# Fitting a Nanobody to the Aromatic Face of a Cold-Shock Protein

Exposed aromatic rings with charged groups beside them pose a double problem: a binder must cover the nonpolar surface without leaving nearby polar groups stripped of water and unpaired. The target here, a cold-shock protein from Alphaproteobacteria, presented such a site. None of the binders was made or assayed, and all structures and binding effects were computed.

Target sequence: MASGEVLWFDEERGFGFIRPHLGPRDVFVHISTLGETGLTTLVPGARVDFELTQTGDGRLTAFGIRLAERPRKRRA

Starting nanobody: EVQLQASGGGLVQAGGSLRLSCAASGSFSWIVYWAWYRQSPGKERELVAKSEHLTTTYADSVKGRFTISNDAAKNTVDLQMNSLKPEDTAVYYCNALFYYSSGDYRKLYDVWGQGTQVTVSS

Structure prediction before any mutation:
Amino acid sequence: MASGEVLWFDEERGFGFIRPHLGPRDVFVHISTLGETGLTTLVPGARVDFELTQTGDGRLTAFGIRLAERPRKRRA
Amino acid sequence: EVQLQASGGGLVQAGGSLRLSCAASGSFSWIVYWAWYRQSPGKERELVAKSEHLTTTYADSVKGRFTISNDAAKNTVDLQMNSLKPEDTAVYYCNALFYYSSGDYRKLYDVWGQGTQVTVSS
């Protein structure tokens, strides 16, 4: 299980990229992999957990993407 | 900068086969998708086949006759065209979306190759 932060996601084209917390290369995500976890899109800056795989062209691809719960400060 | 070069077109009799090939060159991190389009005189350019992620899509008119495939080691995409019909006569274009990432710089390049003529005679 890897984690990272969404760089951007293009809803019309159906793909985007994640900056992983560990490692130097961006991770590709396709809209077709969002449905299993109940997502329809990704918002830039969102923290996510995902499974990482490498395709035959060397591309890092994310599967099973879930939003990580972001820390929130309560209003006083 | 990135480029695409298509080859393999020509004249063939109906029922015959042709294999188109397209090669990518230049500086990029990876190719997001490959596609083949075609355009007949007087008509709009139409998608023939697309390979994106683990999904392959074909126009209905070519399903079962055409096969798109790519070779990641060579950065090429092919279109195998079998059982060709006169209606398949068109200029065929390869298309790819390239991704480049270096440091904080990231860019997508939507690139088209030159057209290659395919003519299918009766």

Residues were numbered sequentially along each chain, not by an antibody scheme. Each variant was built on the template, the best design up to that point, and compared with it.

In the starting model, the binding loop CDR1 lay against target Phe15, Phe17, Phe28 and Arg59. CDR2 sat around target His30, and CDR3 reached target Trp8, Phe15, Phe17 and Asp26.

## CDR3 and the neighboring loops

The first variant changed tyrosine 99 to leucine, leucine 108 to glutamine and aspartate 110 to asparagine, and predicted affinity decreased. In the template's CDR3, Tyr99 lay against target Phe17 and hydrogen-bonded to target Asp26, Leu108 covered target Trp8 and Phe15, and Asp110 had no consistent partner. Losing a hydroxyl and making a nonpolar contact polar could both have hurt, but the variant could not be placed reliably on the target.

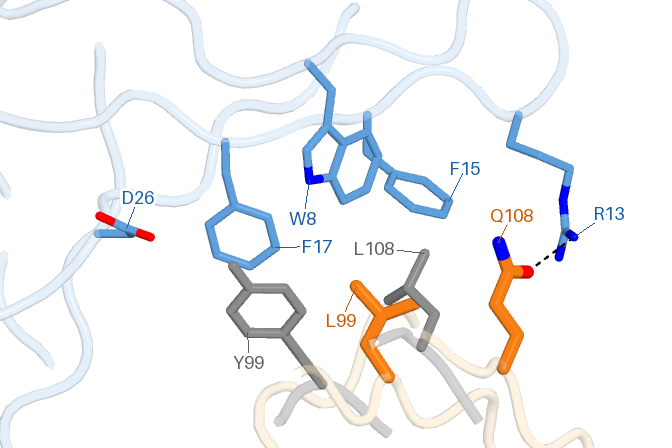
Tyrosine 99 to leucine and leucine 108 to glutamine, with old side chains in gray, new ones in orange, and target Trp8, Phe15, Phe17 and Asp26 in blue. Throughout, dashed lines are the polar contacts of just the one model drawn; the description keeps to bonds found in a majority of the models.

Changing tryptophan 30 to valine, tyrosine 99 to phenylalanine and serine 101 to glycine also lowered predicted affinity. Trp30 in CDR1 had rested on target Phe17 and Arg59, while binder Tyr99 and Ser101 had hydrogen-bonded to target Asp26. The new binding geometry was uncertain, though removing both hydroxyls may have left that carboxylate poorly paired.

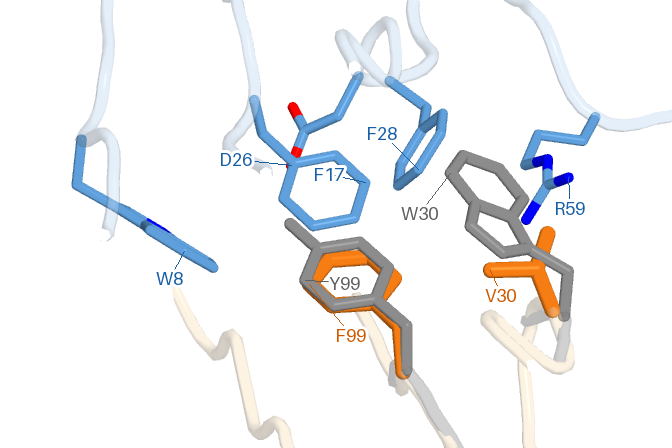
Tryptophan 30 to valine and tyrosine 99 to phenylalanine, overlaid on the template's pose near target Phe17, Asp26 and Arg59.

Mutating leucine 97 to methionine left predicted affinity about the same. Leu97 in CDR3 had touched target Phe15, and another nonpolar chain of similar size might have served equally, although no dependable model showed this. The template kept its leucine.

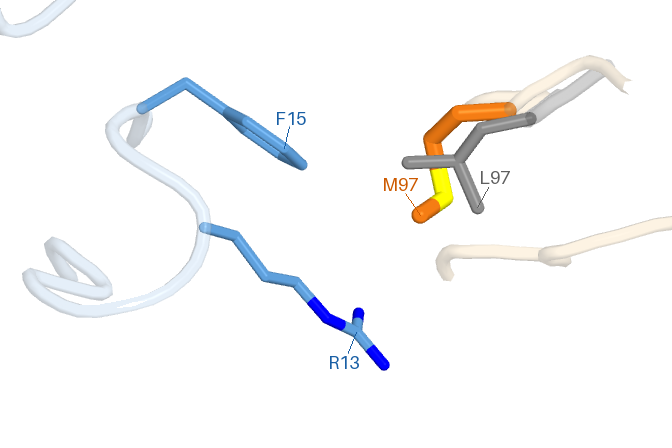
Leucine 97 to methionine beside target Arg13 and Phe15.

With isoleucine 31 to leucine, valine 32 to phenylalanine and serine 101 to proline, predicted affinity fell. Binder Ile31 and Val32 had made backbone hydrogen bonds to target Arg59, and Val32 had nestled against target Phe15 and Phe28. The new contacts were unresolved, but a ring may have crowded that space, and proline had no hydroxyl to offer target Asp26.

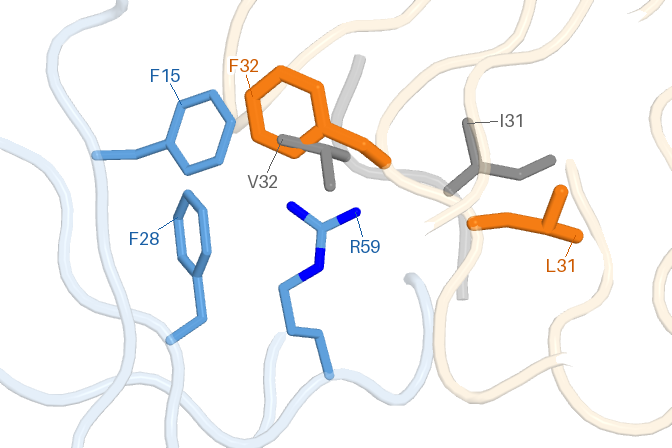
Valine 32 to phenylalanine and isoleucine 31 to leucine near target Phe15, Phe28 and Arg59.

A variant combining histidine 53 to glutamate, tyrosine 99 to phenylalanine and leucine 108 to tyrosine had lower predicted affinity. His53 in CDR2 had contacted target Phe28, His30, Thr33 and Phe63, a ring-rich patch that probably suited a carboxylate poorly. The mutations also altered the CDR3 partners of target Asp26 and Trp8, however, and no reliable structure distinguished these explanations.

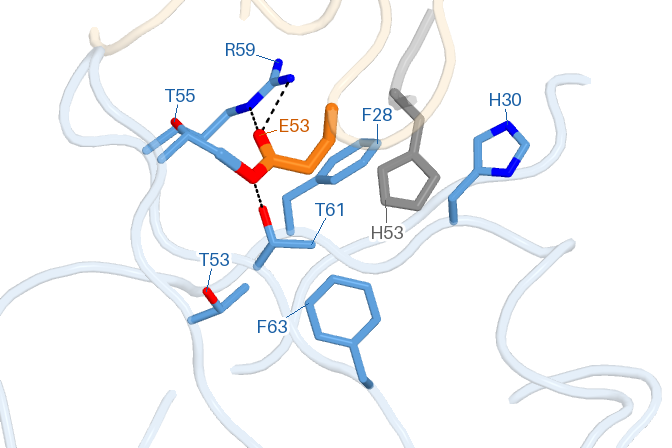
Histidine 53 to glutamate near target Phe28, His30, Thr61 and Phe63.

Tyrosine 99 to methionine, made alone, decreased predicted affinity. Methionine could supply neither the ring that had met target Phe17 nor a hydroxyl for target Asp26. Its own placement was unclear, but the result suggested that hydrophobicity alone was insufficient here.

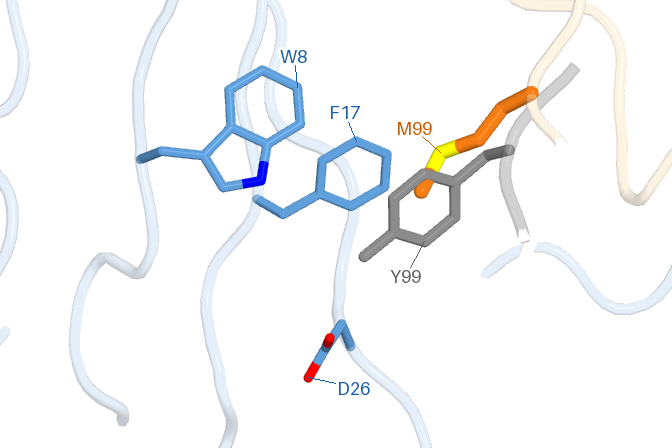
Tyrosine 99 to methionine with target Trp8, Phe17 and Asp26.

The next variant carried isoleucine 31 to glutamine, serine 101 to threonine and leucine 108 to phenylalanine, and its predicted affinity dropped. The original residues had engaged target Arg59, Asp26 and the Trp8–Phe15 pair, respectively. Threonine kept a hydroxyl and phenylalanine remained nonpolar, but both added bulk. Without a trustworthy pose, the cause remained open.

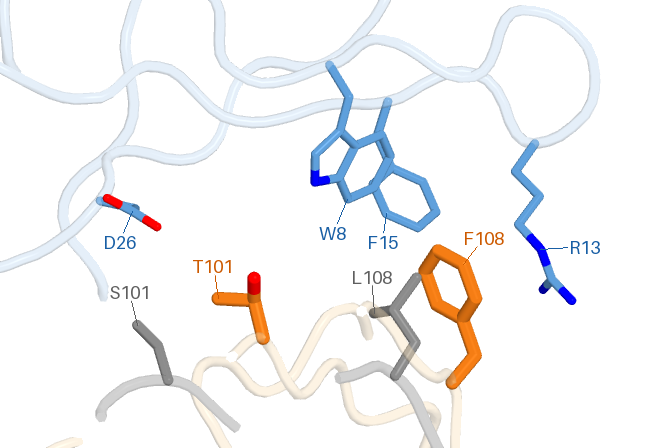
Leucine 108 to phenylalanine and serine 101 to threonine near target Trp8, Phe15 and Asp26.

Together, leucine 54 to lysine, serine 101 to proline and leucine 108 to histidine reduced predicted affinity. Leu54 in CDR2 had made no persistent contact. The likelier costs were therefore the loss of serine's bond to target Asp26 and a more polar group facing target Trp8 and Phe15, although the modelled complex was too uncertain to confirm either.

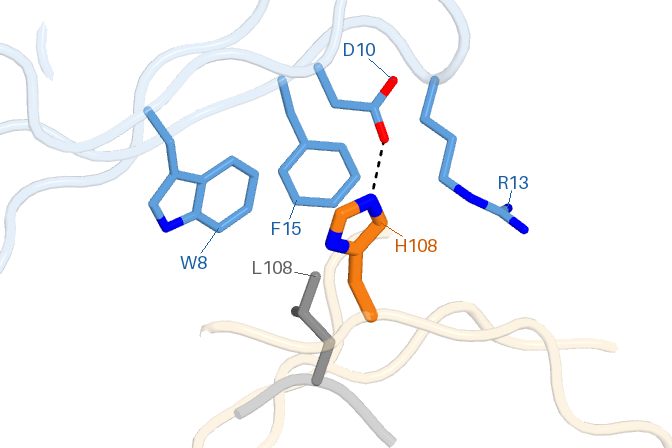
Leucine 108 to histidine with target Trp8, Asp10, Arg13 and Phe15.

## CDR1 and CDR3 along the aromatic face

Valine 32 to threonine decreased predicted affinity. The two side chains had nearly the same shape, but a hydroxyl replaced a methyl group where the binder had met target Phe15 and Phe28. No clear pose emerged, and the cost of burying an unpaired hydroxyl was a plausible explanation.

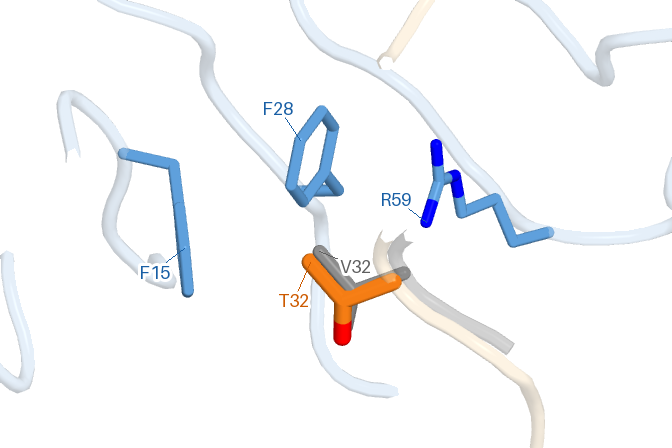
Valine 32 to threonine beside target Phe15, Phe28 and Arg59.

After mutation of isoleucine 31 to glutamate, predicted affinity declined. An acid near target Arg59 might have seemed complementary, but the template's hydrogen bond there came from the backbone, which glutamate retained. That contact did not explain the loss, and the variant's own contacts were undetermined.

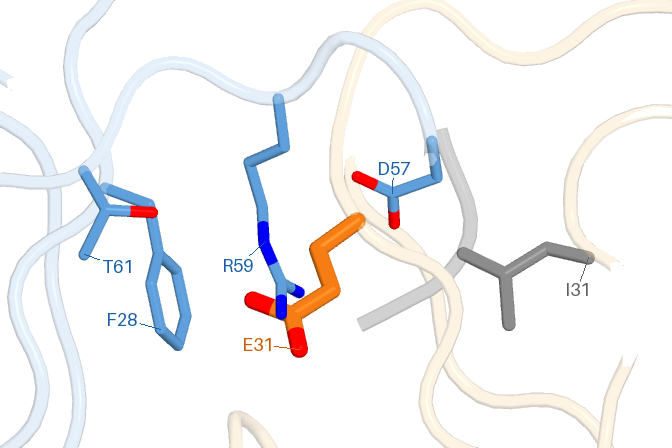
Isoleucine 31 to glutamate, overlaid on the template's pose near target Phe28, Asp57, Arg59 and Thr61.

Leucine 108 to phenylalanine, this time alone, lowered predicted affinity. Leucine had fitted against target Trp8 and Phe15, whereas the variant had no well-defined placement. A larger, rigid ring perhaps matched that surface less well, despite its aromatic neighbors. The starting design remained the template.

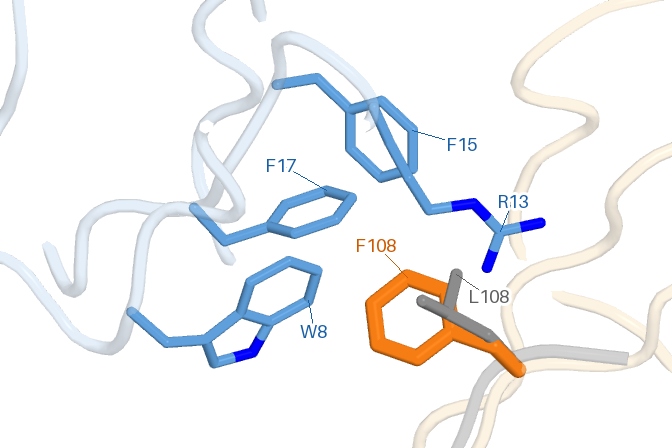
Leucine 108 to phenylalanine, overlaid on the template's pose near target Trp8, Arg13, Phe15 and Phe17.

## The patch around target Phe28 and His30

Combining valine 32 to isoleucine, glutamate 52 to phenylalanine and histidine 53 to phenylalanine increased predicted affinity. Binder Ile32 kept valine's contacts and also reached target Phe17. In CDR2, Glu52 had lain against target His30, whereas Phe52 touched both that residue and target Phe15. Binder Phe53 stayed on target Phe28, His30 and Thr33 while exchanging target Phe63 for Thr55 and Thr61. Elsewhere, binder Tyr99 gained contact with target Trp8.

Fuller nonpolar coverage of the target's rings probably explained the gain, although no single mutation could be credited. All three entered the template.

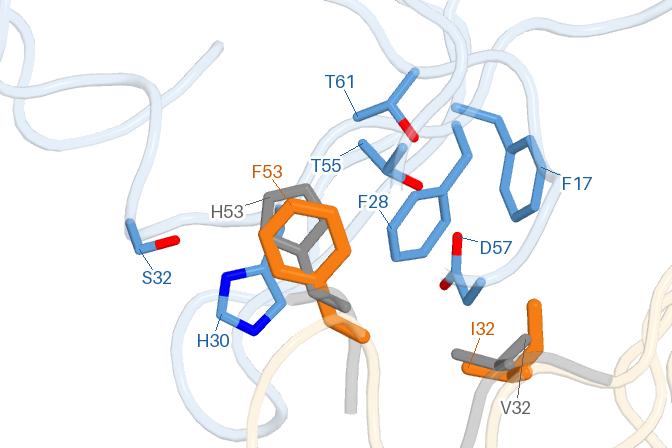
Histidine 53 to phenylalanine and valine 32 to isoleucine with target Phe17, Phe28, His30, Thr55 and Thr61.

## The borders of the aromatic face

On this template, isoleucine 31 to leucine, serine 101 to leucine and leucine 108 to isoleucine decreased predicted affinity. Binder Leu31 preserved the backbone bond to target Arg59, but binder Leu101 merely pressed against target Asp26, where serine had hydrogen-bonded. Binder Ile108 kept contact with target Trp8 and lost target Phe15, perhaps because its branch lay closer to the backbone. These losses may have outweighed a contact gained between binder Phe53 and target Phe63.

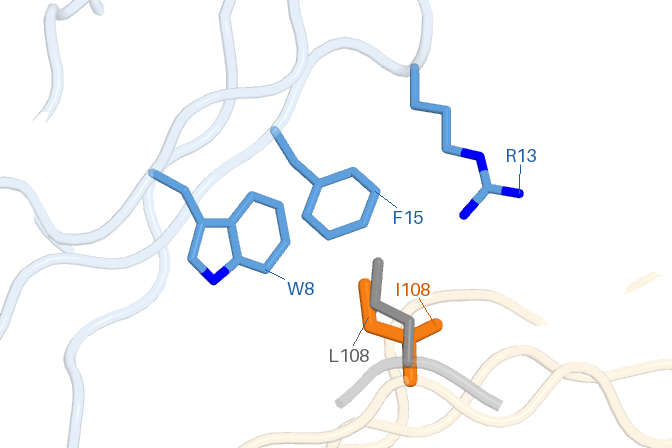
Leucine 108 to isoleucine beside target Trp8, Arg13 and Phe15.

Tryptophan 30 to methionine raised predicted affinity. In this background, both side chains lay against target Phe17, Phe28 and Arg59, so the contacts alone did not explain the difference. The slimmer, flexible methionine may have settled more easily among the same neighbors. It was carried forward.

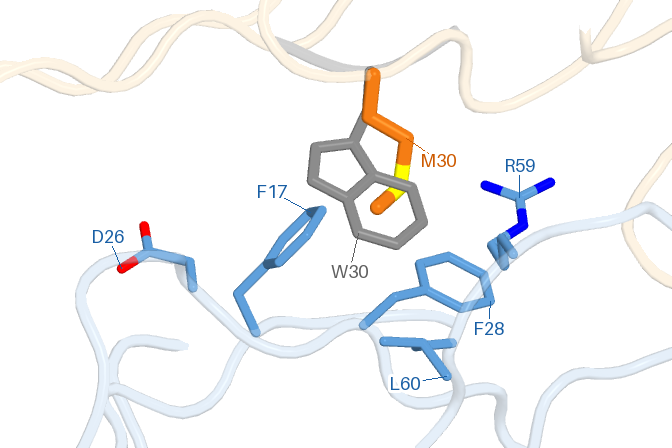
Tryptophan 30 to methionine with target Phe17, Phe28 and Arg59.

With tyrosine 33 to phenylalanine, arginine 106 to asparagine and tyrosine 109 to leucine, predicted affinity increased. Arg106 in CDR3 had touched target Leu7 and formed a salt bridge with target Asp26, but it had also sat close to the positive charge of target Arg19. The neutral Asn106 instead hydrogen-bonded to target Trp8. Before and after mutation, binder position 33 only grazed target Arg13, and position 109 had no stable contact.

Relief of repulsion and the new hydrogen bond may have more than repaid the lost salt bridge, although the asparagine was never tried alone. The template took all three mutations.

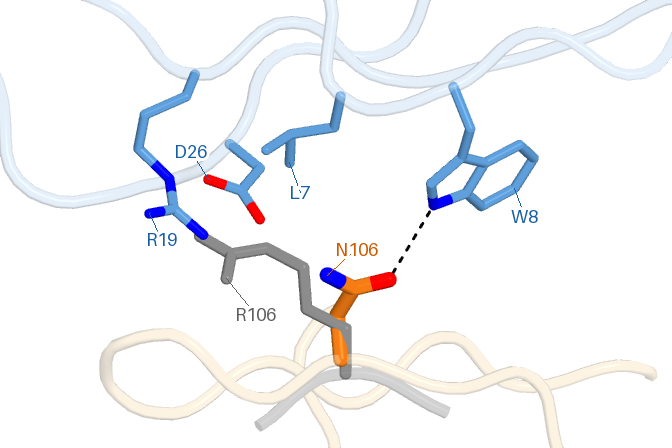
Arginine 106 to asparagine among target Leu7, Trp8, Arg19 and Asp26.

Isoleucine 31 to valine, phenylalanine 53 to threonine and aspartate 104 to glycine produced a large decrease in predicted affinity. Binder Val31 kept the backbone bond to target Arg59, and binder Gly104, like the aspartate, only brushed target Arg19. Binder Thr53 still touched target Phe28 and His30 but no longer reached target Thr55 or Thr61.

Other contacts shifted too: binder Leu54 left target Gly56, binder Gly103 lost its backbone hydrogen bond to target Arg19, and framework Ala72 met target Asp57. Removing the ring may have loosened CDR2 while glycine made CDR3 more flexible, but these effects could not be separated. The variant was set aside.

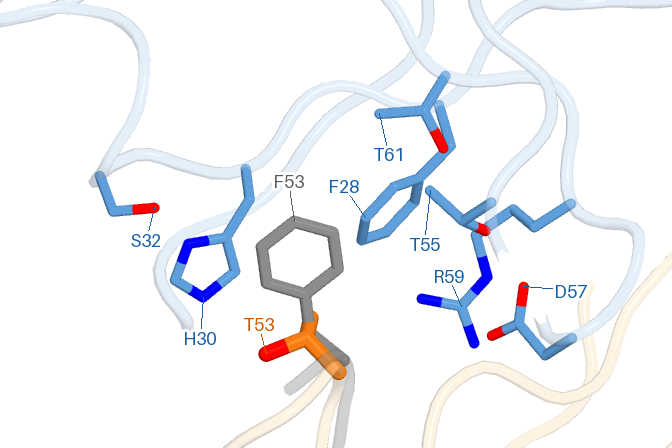
Phenylalanine 53 to threonine with target Phe28, His30, Thr55 and Thr61.

## The interface as a whole

The best design carried Met30, Ile32, Phe33, Phe52, Phe53, Asn106 and Leu109. Its predicted affinity was far higher than that of the starting nanobody, and its interface was modelled with confidence.

Final nanobody: EVQLQASGGGLVQAGGSLRLSCAASGSFSMIIFWAWYRQSPGKERELVAKSFFLTTTYADSVKGRFTISNDAAKNTVDLQMNSLKPEDTAVYYCNALFYYSSGDYNKLLDVWGQGTQVTVSS

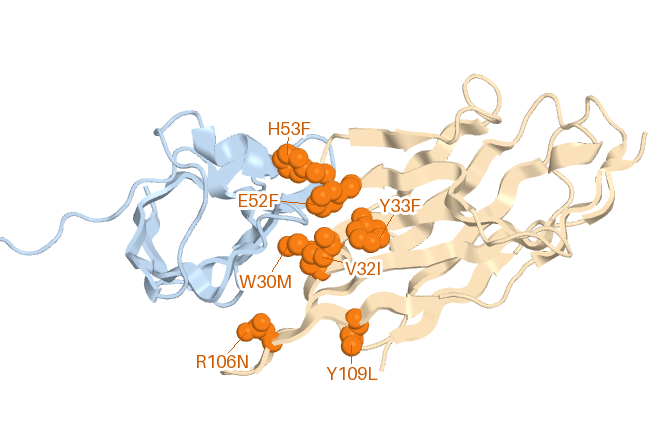
The final complex, with the target in pale blue, the binder in pale orange and side chains that differ from the start as orange spheres.

The predictions favored closely fitted nonpolar side chains over the target's rings: methionine at binder position 30, isoleucine at 32, phenylalanines at 52 and 53, and leucines at 97 and 108, with methionine tolerated at 97. Around this core, they favored neutral hydrogen-bonding partners: binder Tyr99 and Ser101 for target Asp26, binder Asn106 for target Trp8, and backbone groups at 31 and 32 for target Arg59 and at 103 for target Arg19.

Single mutations argued against glutamate at binder position 31, threonine at 32, methionine at 99 and phenylalanine at 108. Less directly, the predictions for combined mutations disfavored a ring at 32, a small or acidic residue at 53, replacement of serine at 101, and a positive charge at 106 beside target Arg19.